Substitutions in a minibinder against a streptococcal bacteriocin immunity protein

The starting design was a 65-residue minibinder whose two helices lay against a largely helical surface of a Streptococcus bacteriocin immunity protein. Structures and binding outcomes alike were computed, not measured.

Target sequence: MFKKKKNEFYNKVTEIYNNQELLLSDKLRDELLKAIKGFQKGDRISYLAYRLFPYVLEETFSKPNKDLKEFKRYLEKVRWKYYFGEILGLAFMRN

Starting design: NSEEELIYLLIILMIDFFGYVILLIIKSSNKKLSKEKKELVNKMIKDHEKRMKKYKKILEKAIKQ

Modelled complex:
Amino acid sequence: MFKKKKNEFYNKVTEIYNNQELLLSDKLRDELLKAIKGFQKGDRISYLAYRLFPYVLEETFSKPNKDLKEFKRYLEKVRWKYYFGEILGLAFMRN
Amino acid sequence: NSEEELIYLLIILMIDFFGYVILLIIKSSNKKLSKEKKELVNKMIKDHEKRMKKYKKILEKAIKQ
């Protein structure tokens, strides 16, 4: 269940990272690698998506590509959990 | 479609600013948070600040065009 969503994130990030046709900037490639390493360390995918998203967004402005835009939309959906699950959860947490 | 992407960017900025304000409220409450949670909140605030600067630069480039 939860492993299925984590495997999907990892697969999509690695698929984009390895796709030579996208001609990704070095900066985005570095950020994708950091997300892969963060995933392997057990960081939450909502947090990783949150960190990765602005770099993917910037790249879609520079190089409009269908696959990259779809990846951007995927990341936005995943990072919503960061706002509702993690930030708002902290807002109401005591001790 | 550059207009659609610009509107999308503005919405993202608003959402990220909202999250940033919530984190600042949590930090300023001076309630007893665990040491681990205090460190997490500070990290998230710094990450938000970096992200907002990045989004602002992207927005400035999109408007300049």

The binder's first helix rested on target F53, W80, Y83 and I87, while its second ran past target Y47, Y50, P54, E58 and F61. Each step was compared with the parent sequence, the best design up to that point.

Step 1 combined I12E, I15K, K37R and D47N. I12 had packed on target F53, I15 on target W80 and Y83, and K37 on target M93, while D47 had hydrogen-bonded to target Y47. Following these substitutions, the target was predicted to be bound worse, and they were dropped. No reliable complex emerged. Placing charges against aromatic rings may have been costly, though no substitution was tested alone.

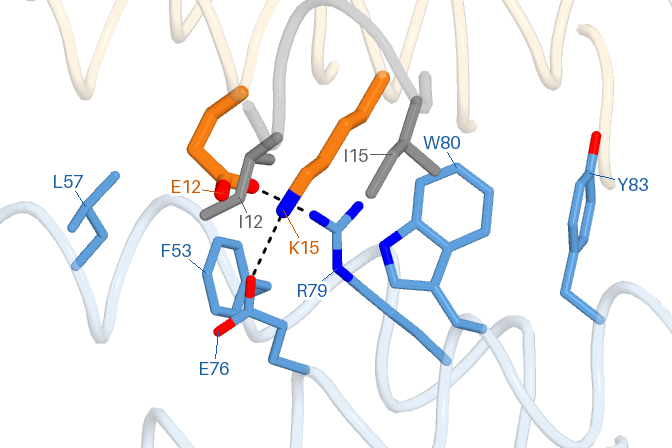
I12E and I15K near target F53, W80 and Y83, with old side chains gray, new ones orange and target residues blue. Only one of the repeated predictions is pictured each time, with dashes for its possible hydrogen bonds; the discussion ignores those that don't recur across predictions.

Step 2 was R51N. The binder's arginine had lain against target Y50, R51 and P54, hydrogen-bonding to the backbone of target R51. According to the prediction, R51N made the binder far better at holding the target, and it entered the parent sequence. The asparagine hydrogen-bonded to the backbone and side chain of target Y50, and binder D16 also gained a hydrogen bond to that tyrosine. A short polar residue probably suited this spot and relieved repulsion from target R51.

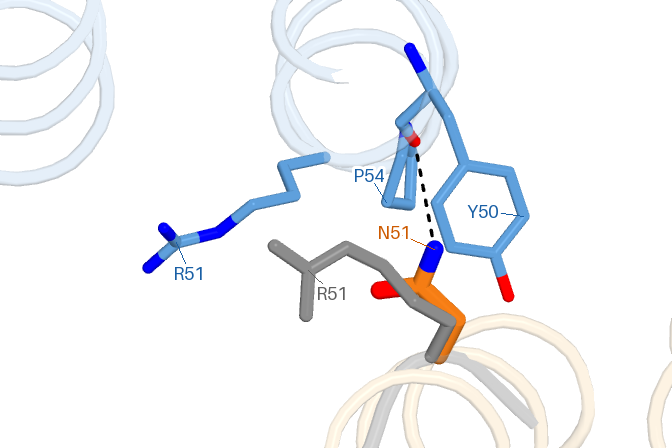
R51N beside target Y50, R51 and P54.

Step 3 was G19L, at a glycine that only grazed target Y83 and I87. In the model, the G19L form performed far worse than the parent sequence, so glycine stayed. Leucine packed on both residues, but binder I15 lost target Y83 and binder D16 lost its hydrogen bond to target Y50. The added bulk may have pushed the helix out of its close fit.

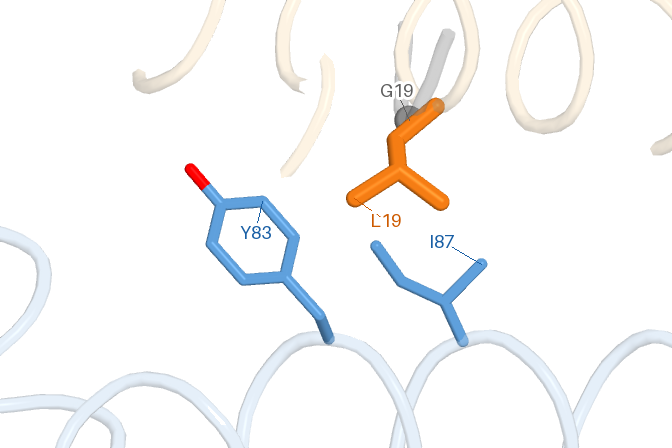
G19L beside target Y83 and I87.

Step 4 paired K32S with Y55I. K32, in the binder's loop, had made a backbone hydrogen bond with target N95, and binder Y55 had packed on target F53, P54 and L57. Under this pair, predicted affinity went down, and neither was kept. Serine made no lasting contact and isoleucine only brushed target P54, suggesting that it could not cover the patch the ring had filled.

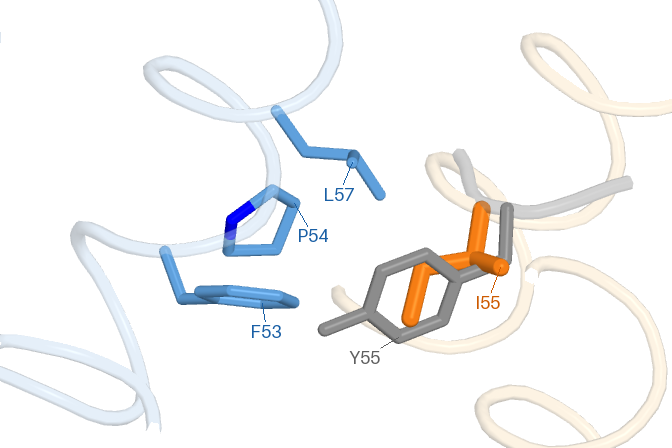
Y55I beside target F53, P54 and L57.

Step 5 paired K50E with K54V. K50 had sat near the like charge of target R51, and K54 had packed on target P54, Y55 and E58, forming a salt bridge with the last. The computed effect on binding was favorable, and both joined the parent sequence. E50 formed a salt bridge with target R51, while V54 kept the packing without the lysine's bridge. Turning repulsion into attraction plausibly helped, although valine may have contributed too.

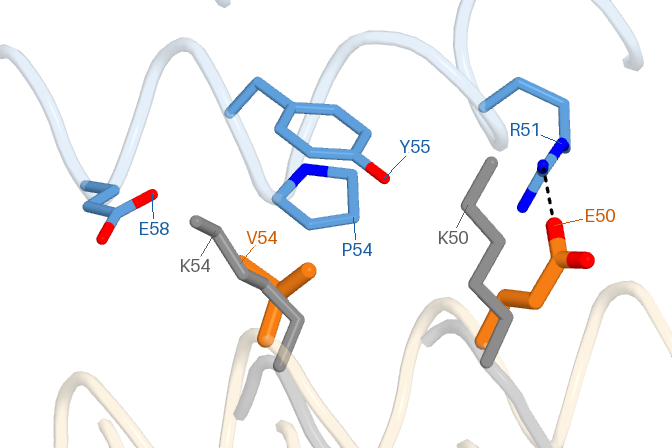
K54V and K50E with target R51, P54, Y55 and E58.

Step 6 combined L9K, I15T, D16S and E50M. L9 had grazed target L57, I15 had packed on target W80 and Y83, D16 had hydrogen-bonded to target Y50 and Y83, and E50 had paired with target R51. Following these substitutions, modelled binding was far worse, and the set was discarded. The binder had no dependable placement, possibly because the acids at 16 and 50 were removed together.

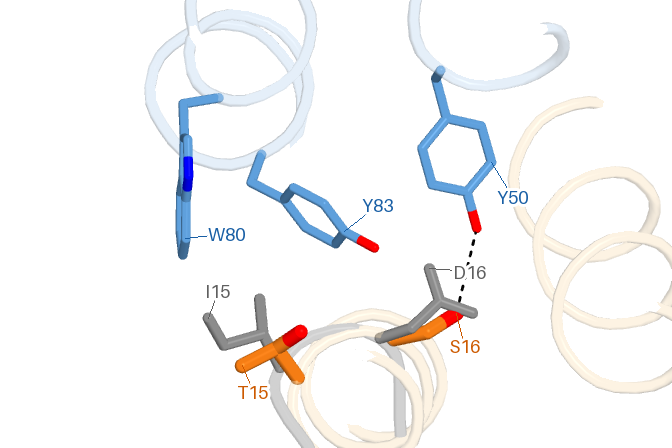
D16S and I15T near target Y50, W80 and Y83.

Step 7 paired H48T with N51Y. H48 had packed on and hydrogen-bonded to target Y50 and Y82, and N51 had hydrogen-bonded to target Y50 and R51. According to the prediction, the pair made the binder far worse at holding the target, and it was dropped. T48 bonded only to target Y50. The new tyrosine packed broadly but lacked the asparagine's hydrogen bonds, and binder D16 lost target Y50. Extra packing apparently did not replace this polar network.

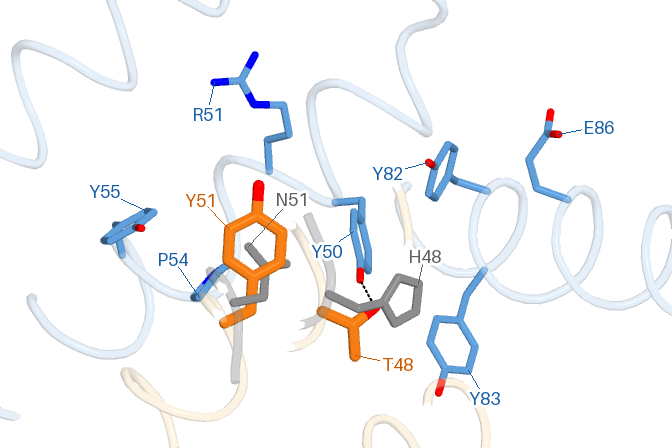
N51Y and H48T with target Y50, R51, P54 and Y82.

Step 8 combined L33V, K37D, Y55F and I58E. L33 had made no lasting contact, K37 had touched target M93, and binder Y55 and I58 had together covered target F53, P54, L57, E58 and F61. This form was predicted to perform far worse than the parent sequence and was set aside. No trustworthy complex was obtained. One suspect was the glutamate at 58, which would face greasy side chains and the like charge of target E58.

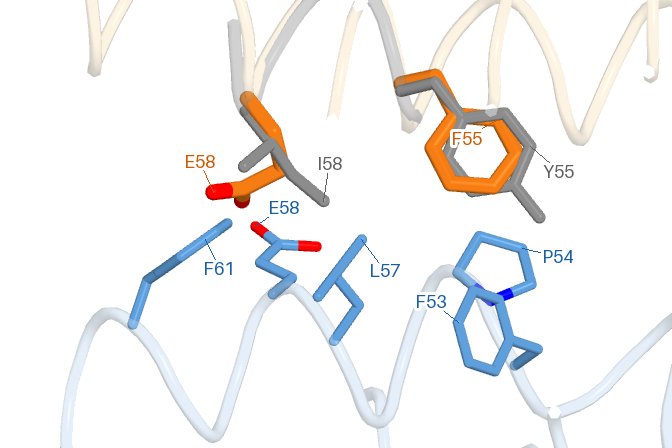
Y55F and I58E near target F53, P54, L57, E58 and F61.

Step 9 combined L9W, I26L, E50Q and A62I. L9 had grazed target L57, I26 had packed on target L90, E50 had paired with target R51, and A62 had no steady partner. Under these substitutions, computed affinity fell sharply, and none was retained. W9 and I62 reached target F61, and L26 added target A91. However, Q50 had no salt bridge and binder D16 lost target Y50, which may have outweighed the new packing.

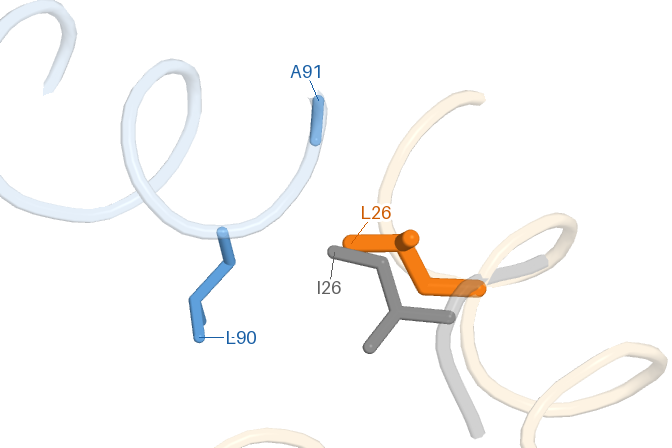
I26L beside target L90 and A91.

Step 10 paired E5K with H48A. E5 had packed on target F61, and H48 on target Y50 and Y82, with hydrogen bonds to both. The predicted effect on binding was about null, and the parent sequence stood. K5 still lay on target F61, while A48 hardly reached target Y50, and binder D16 and N51 each lost a hydrogen bond to it. Either these interactions were dispensable here or the lysine offset their loss.

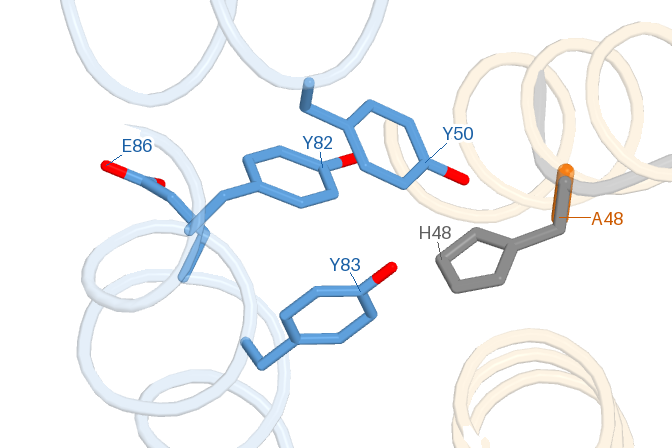
H48A near target Y50, Y82, Y83 and E86.

Step 11 paired L23M with A62L, at positions without steady target contact. Following these substitutions, the target was expected to be bound worse, so both were dropped. M23 reached target E86, and L62 found no partner. Binder M44 and H48 lost their packing on target Y82, hinting that methionine disturbed its neighbors.

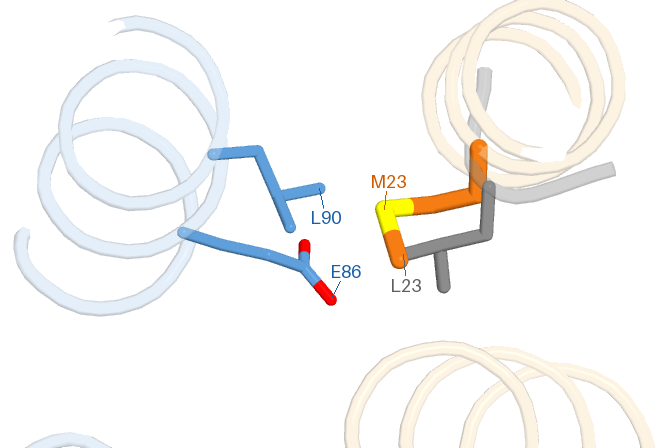
L23M near target E86 and L90.

Step 12 was I58Q. The isoleucine had packed on target L57, E58 and F61. According to the prediction, I58Q made the binder far worse at holding the target, and isoleucine stayed. Glutamine hydrogen-bonded to the backbone of target P54 but left target L57 and F61, and binder K57 lost its salt bridge to target E58. The hydrogen bond was probably a poor trade for hydrophobic packing.

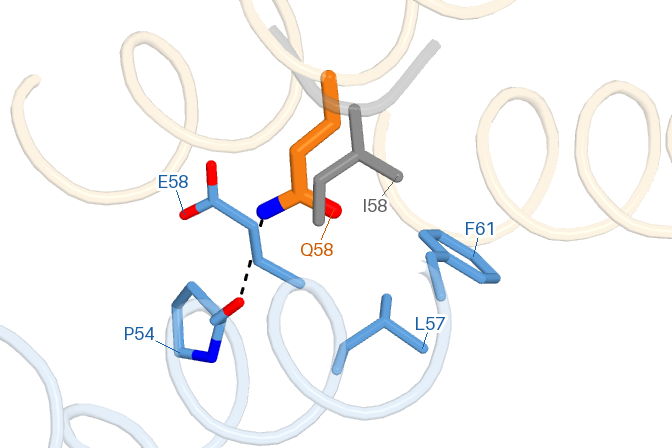
I58Q with target P54, L57, E58 and F61.

Step 13 combined I15V, L40K, I58G and A62R. I15 had packed on target W80 and Y83, and I58 on target L57, E58 and F61, while L40 and A62 had no lasting contacts. In the model, this form performed far worse than the parent sequence and was discarded. V15 kept only target W80, K40 grazed target E86, and R62 formed a salt bridge with target E58 and touched target F61. Glycine gave up nearly all the packing at 58, a likely contributor.

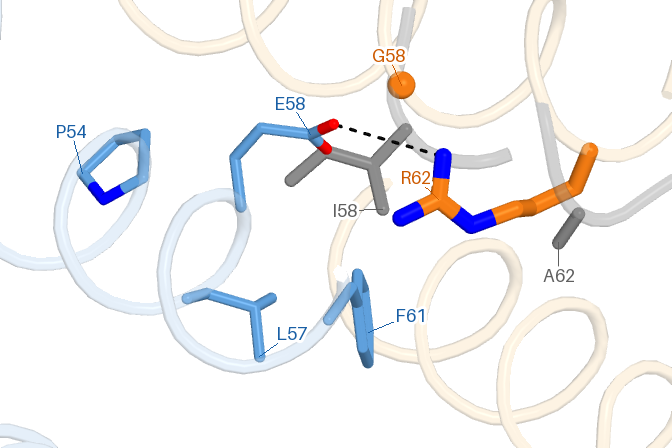
I58G and A62R with target L57, E58 and F61.

Step 14 was I58M, again replacing the isoleucine on target L57, E58 and F61. Under I58M, predicted affinity went down, and it was not kept. Methionine touched the same residues, but binder Y55 lost target L57. The smaller penalty than with glutamine suggested that hydrophobicity mattered, with isoleucine's branched shape fitting better.

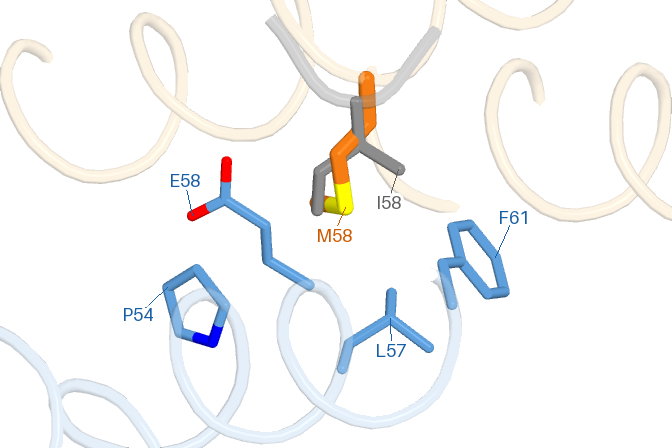
I58M with target P54, L57, E58 and F61.

Step 15 paired D16M with N51F. D16 had hydrogen-bonded to target Y50 and Y83, and N51 to target Y50 and R51. The computed effect on binding was strongly unfavorable, and both were dropped. M16 only brushed target Y83, while F51 packed on target Y50, R51 and P54. Neither side chain could reproduce the hydrogen bonds, which probably explained the loss.

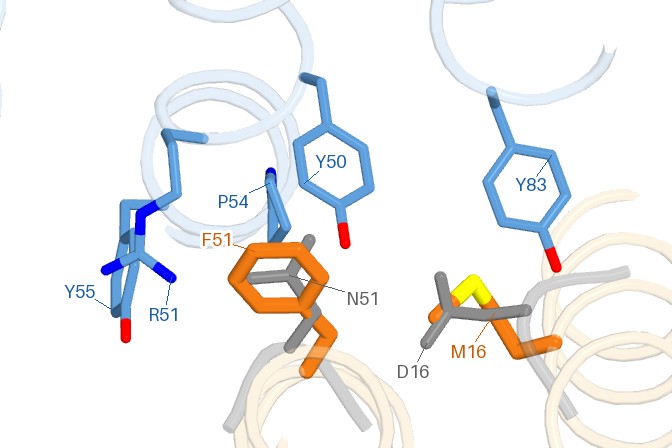
N51F and D16M with target Y50, R51, P54 and Y83.

Step 16 combined Y8F, L9F, D16R and M44A. Y8 had hydrogen-bonded to target E76, L9 had grazed target L57, D16 had bonded to target Y50 and Y83, and M44 had packed on target Y82 and E86. Following these substitutions, predicted binding was far worse, and the parent sequence stood. F9 packed on target L57, but F8 lacked the hydrogen bond and A44 made little contact. R16 kept target Y50 but sat near the like charge of target R79. Any of these costs could have contributed.

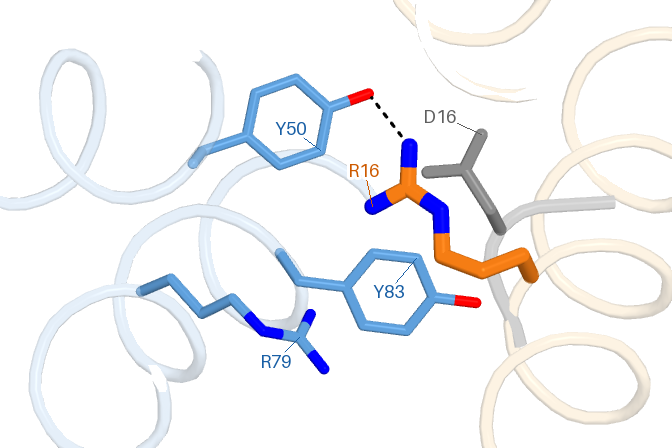
D16R with target Y50, R79 and Y83.

Step 17 combined D16F, L23Y, K43M and V54Y. D16 had hydrogen-bonded to target Y50 and Y83, and K43 to target Y47. V54 had packed on target P54, Y55 and E58, and L23 had no steady partner. According to the prediction, the set made the binder far worse at holding the target, and it was discarded. No reliable complex formed, perhaps because the new rings crowded the interface while hydrogen bonds were removed.

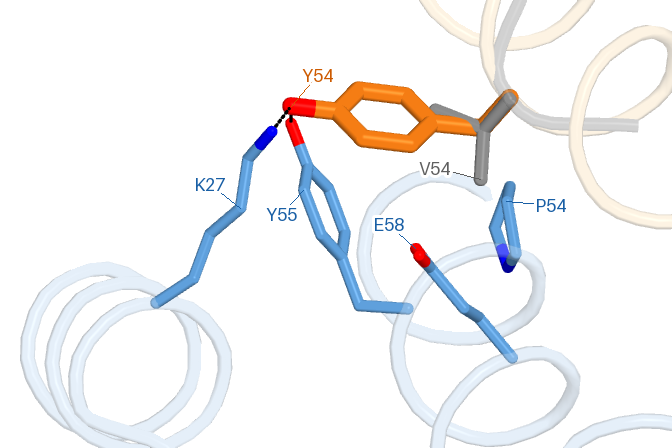
V54Y near target P54, Y55 and E58.

Step 18 combined E5K, I12L, I15T and I22A. E5 had packed on target F61, I12 on target F53, and I15 on target W80 and Y83, while I22 had no lasting contact. In the model, this form performed better than the parent sequence and replaced it. K5 and L12 kept the same partners, T15 kept target Y83, and A22 grazed target L90. Binder D16 gained packing on target Y83 and binder V41 on target M93. The contacts did not clearly explain the gain, but I15T, also present in step 6, was evidently tolerated here.

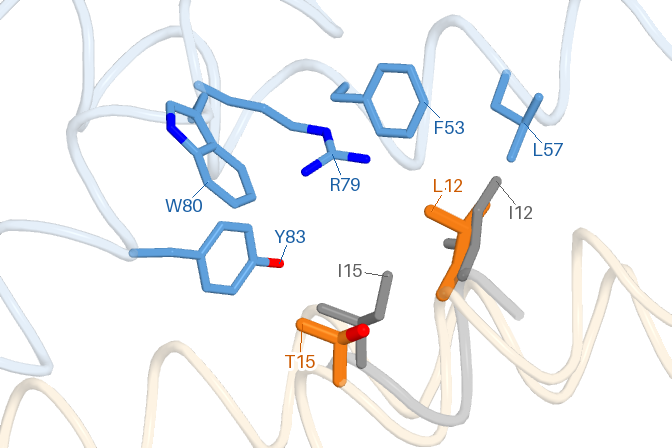
I12L and I15T with target F53, W80 and Y83.

Step 19 combined Y8T, D16N, D47E and Y55E. Y8 had touched target L57 and E76, D16 had bonded to target Y50 and Y83, D47 had engaged target Y47 and R51, and binder Y55 had packed on target F53, P54 and L57. Under these substitutions, computed affinity went down, and none was kept. The binder shifted, with E47 forming a salt bridge to target R44 and E55 to target R79. T8 lost target E76, N16 lost target Y83, and E55 left target F53 and L57. The new bridges apparently did not compensate.

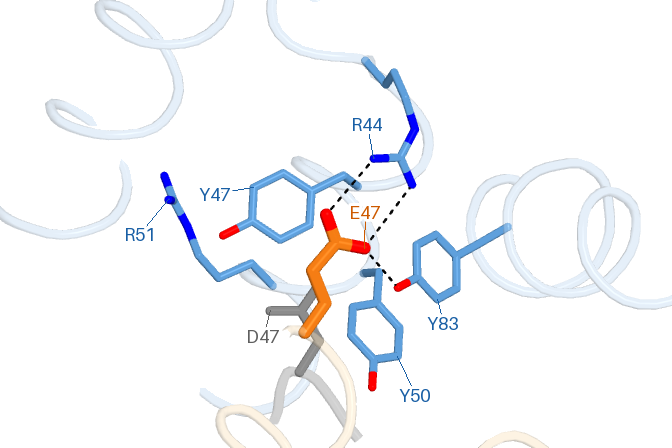
D47E with target R44, Y47, R51 and Y83.

The best design came from step 18 and carried E5K, I12L, I15T, I22A, K50E, R51N and K54V. It was predicted to bind far better than the start, with a confidently modelled interface.

Final design: NSEEKLIYLLILLMTDFFGYVALLIIKSSNKKLSKEKKELVNKMIKDHEENMKVYKKILEKAIKQ

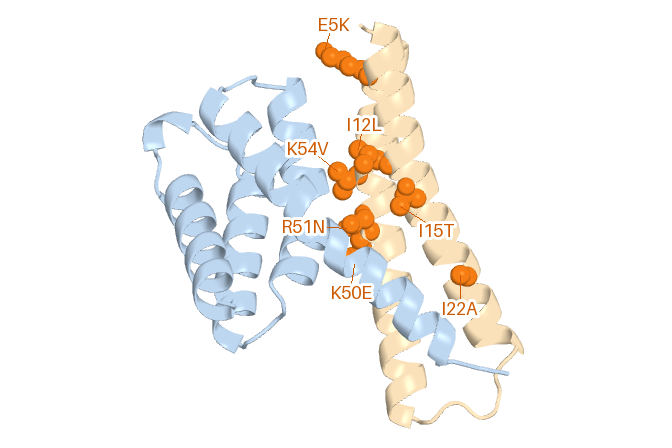
The whole final complex, with the target pale blue, the binder pale orange and side chains that differ from the start as orange spheres.

Overall, the predictions favored a polar center flanked by fitted hydrophobic packing. Asparagine at binder position 51, bonding to target Y50, was the only gain traced to a single substitution. Around it, they favored D16 against target Y50 and Y83, D47 against target Y47 and R51, and E50 against target R51, although these acids were only varied alongside other changes. Beside that center, they favored isoleucine at 58 on target L57 and F61 and, less directly, tyrosine at 55 on target F53, P54 and L57, a compact residue at 54 and an aliphatic one at 12. The clearest things to avoid were leucine in place of G19 and a polar residue at 58. The predictions also argued against positive charge at 50 or 51, rings at 51, and giving up existing hydrogen bonds for added bulk.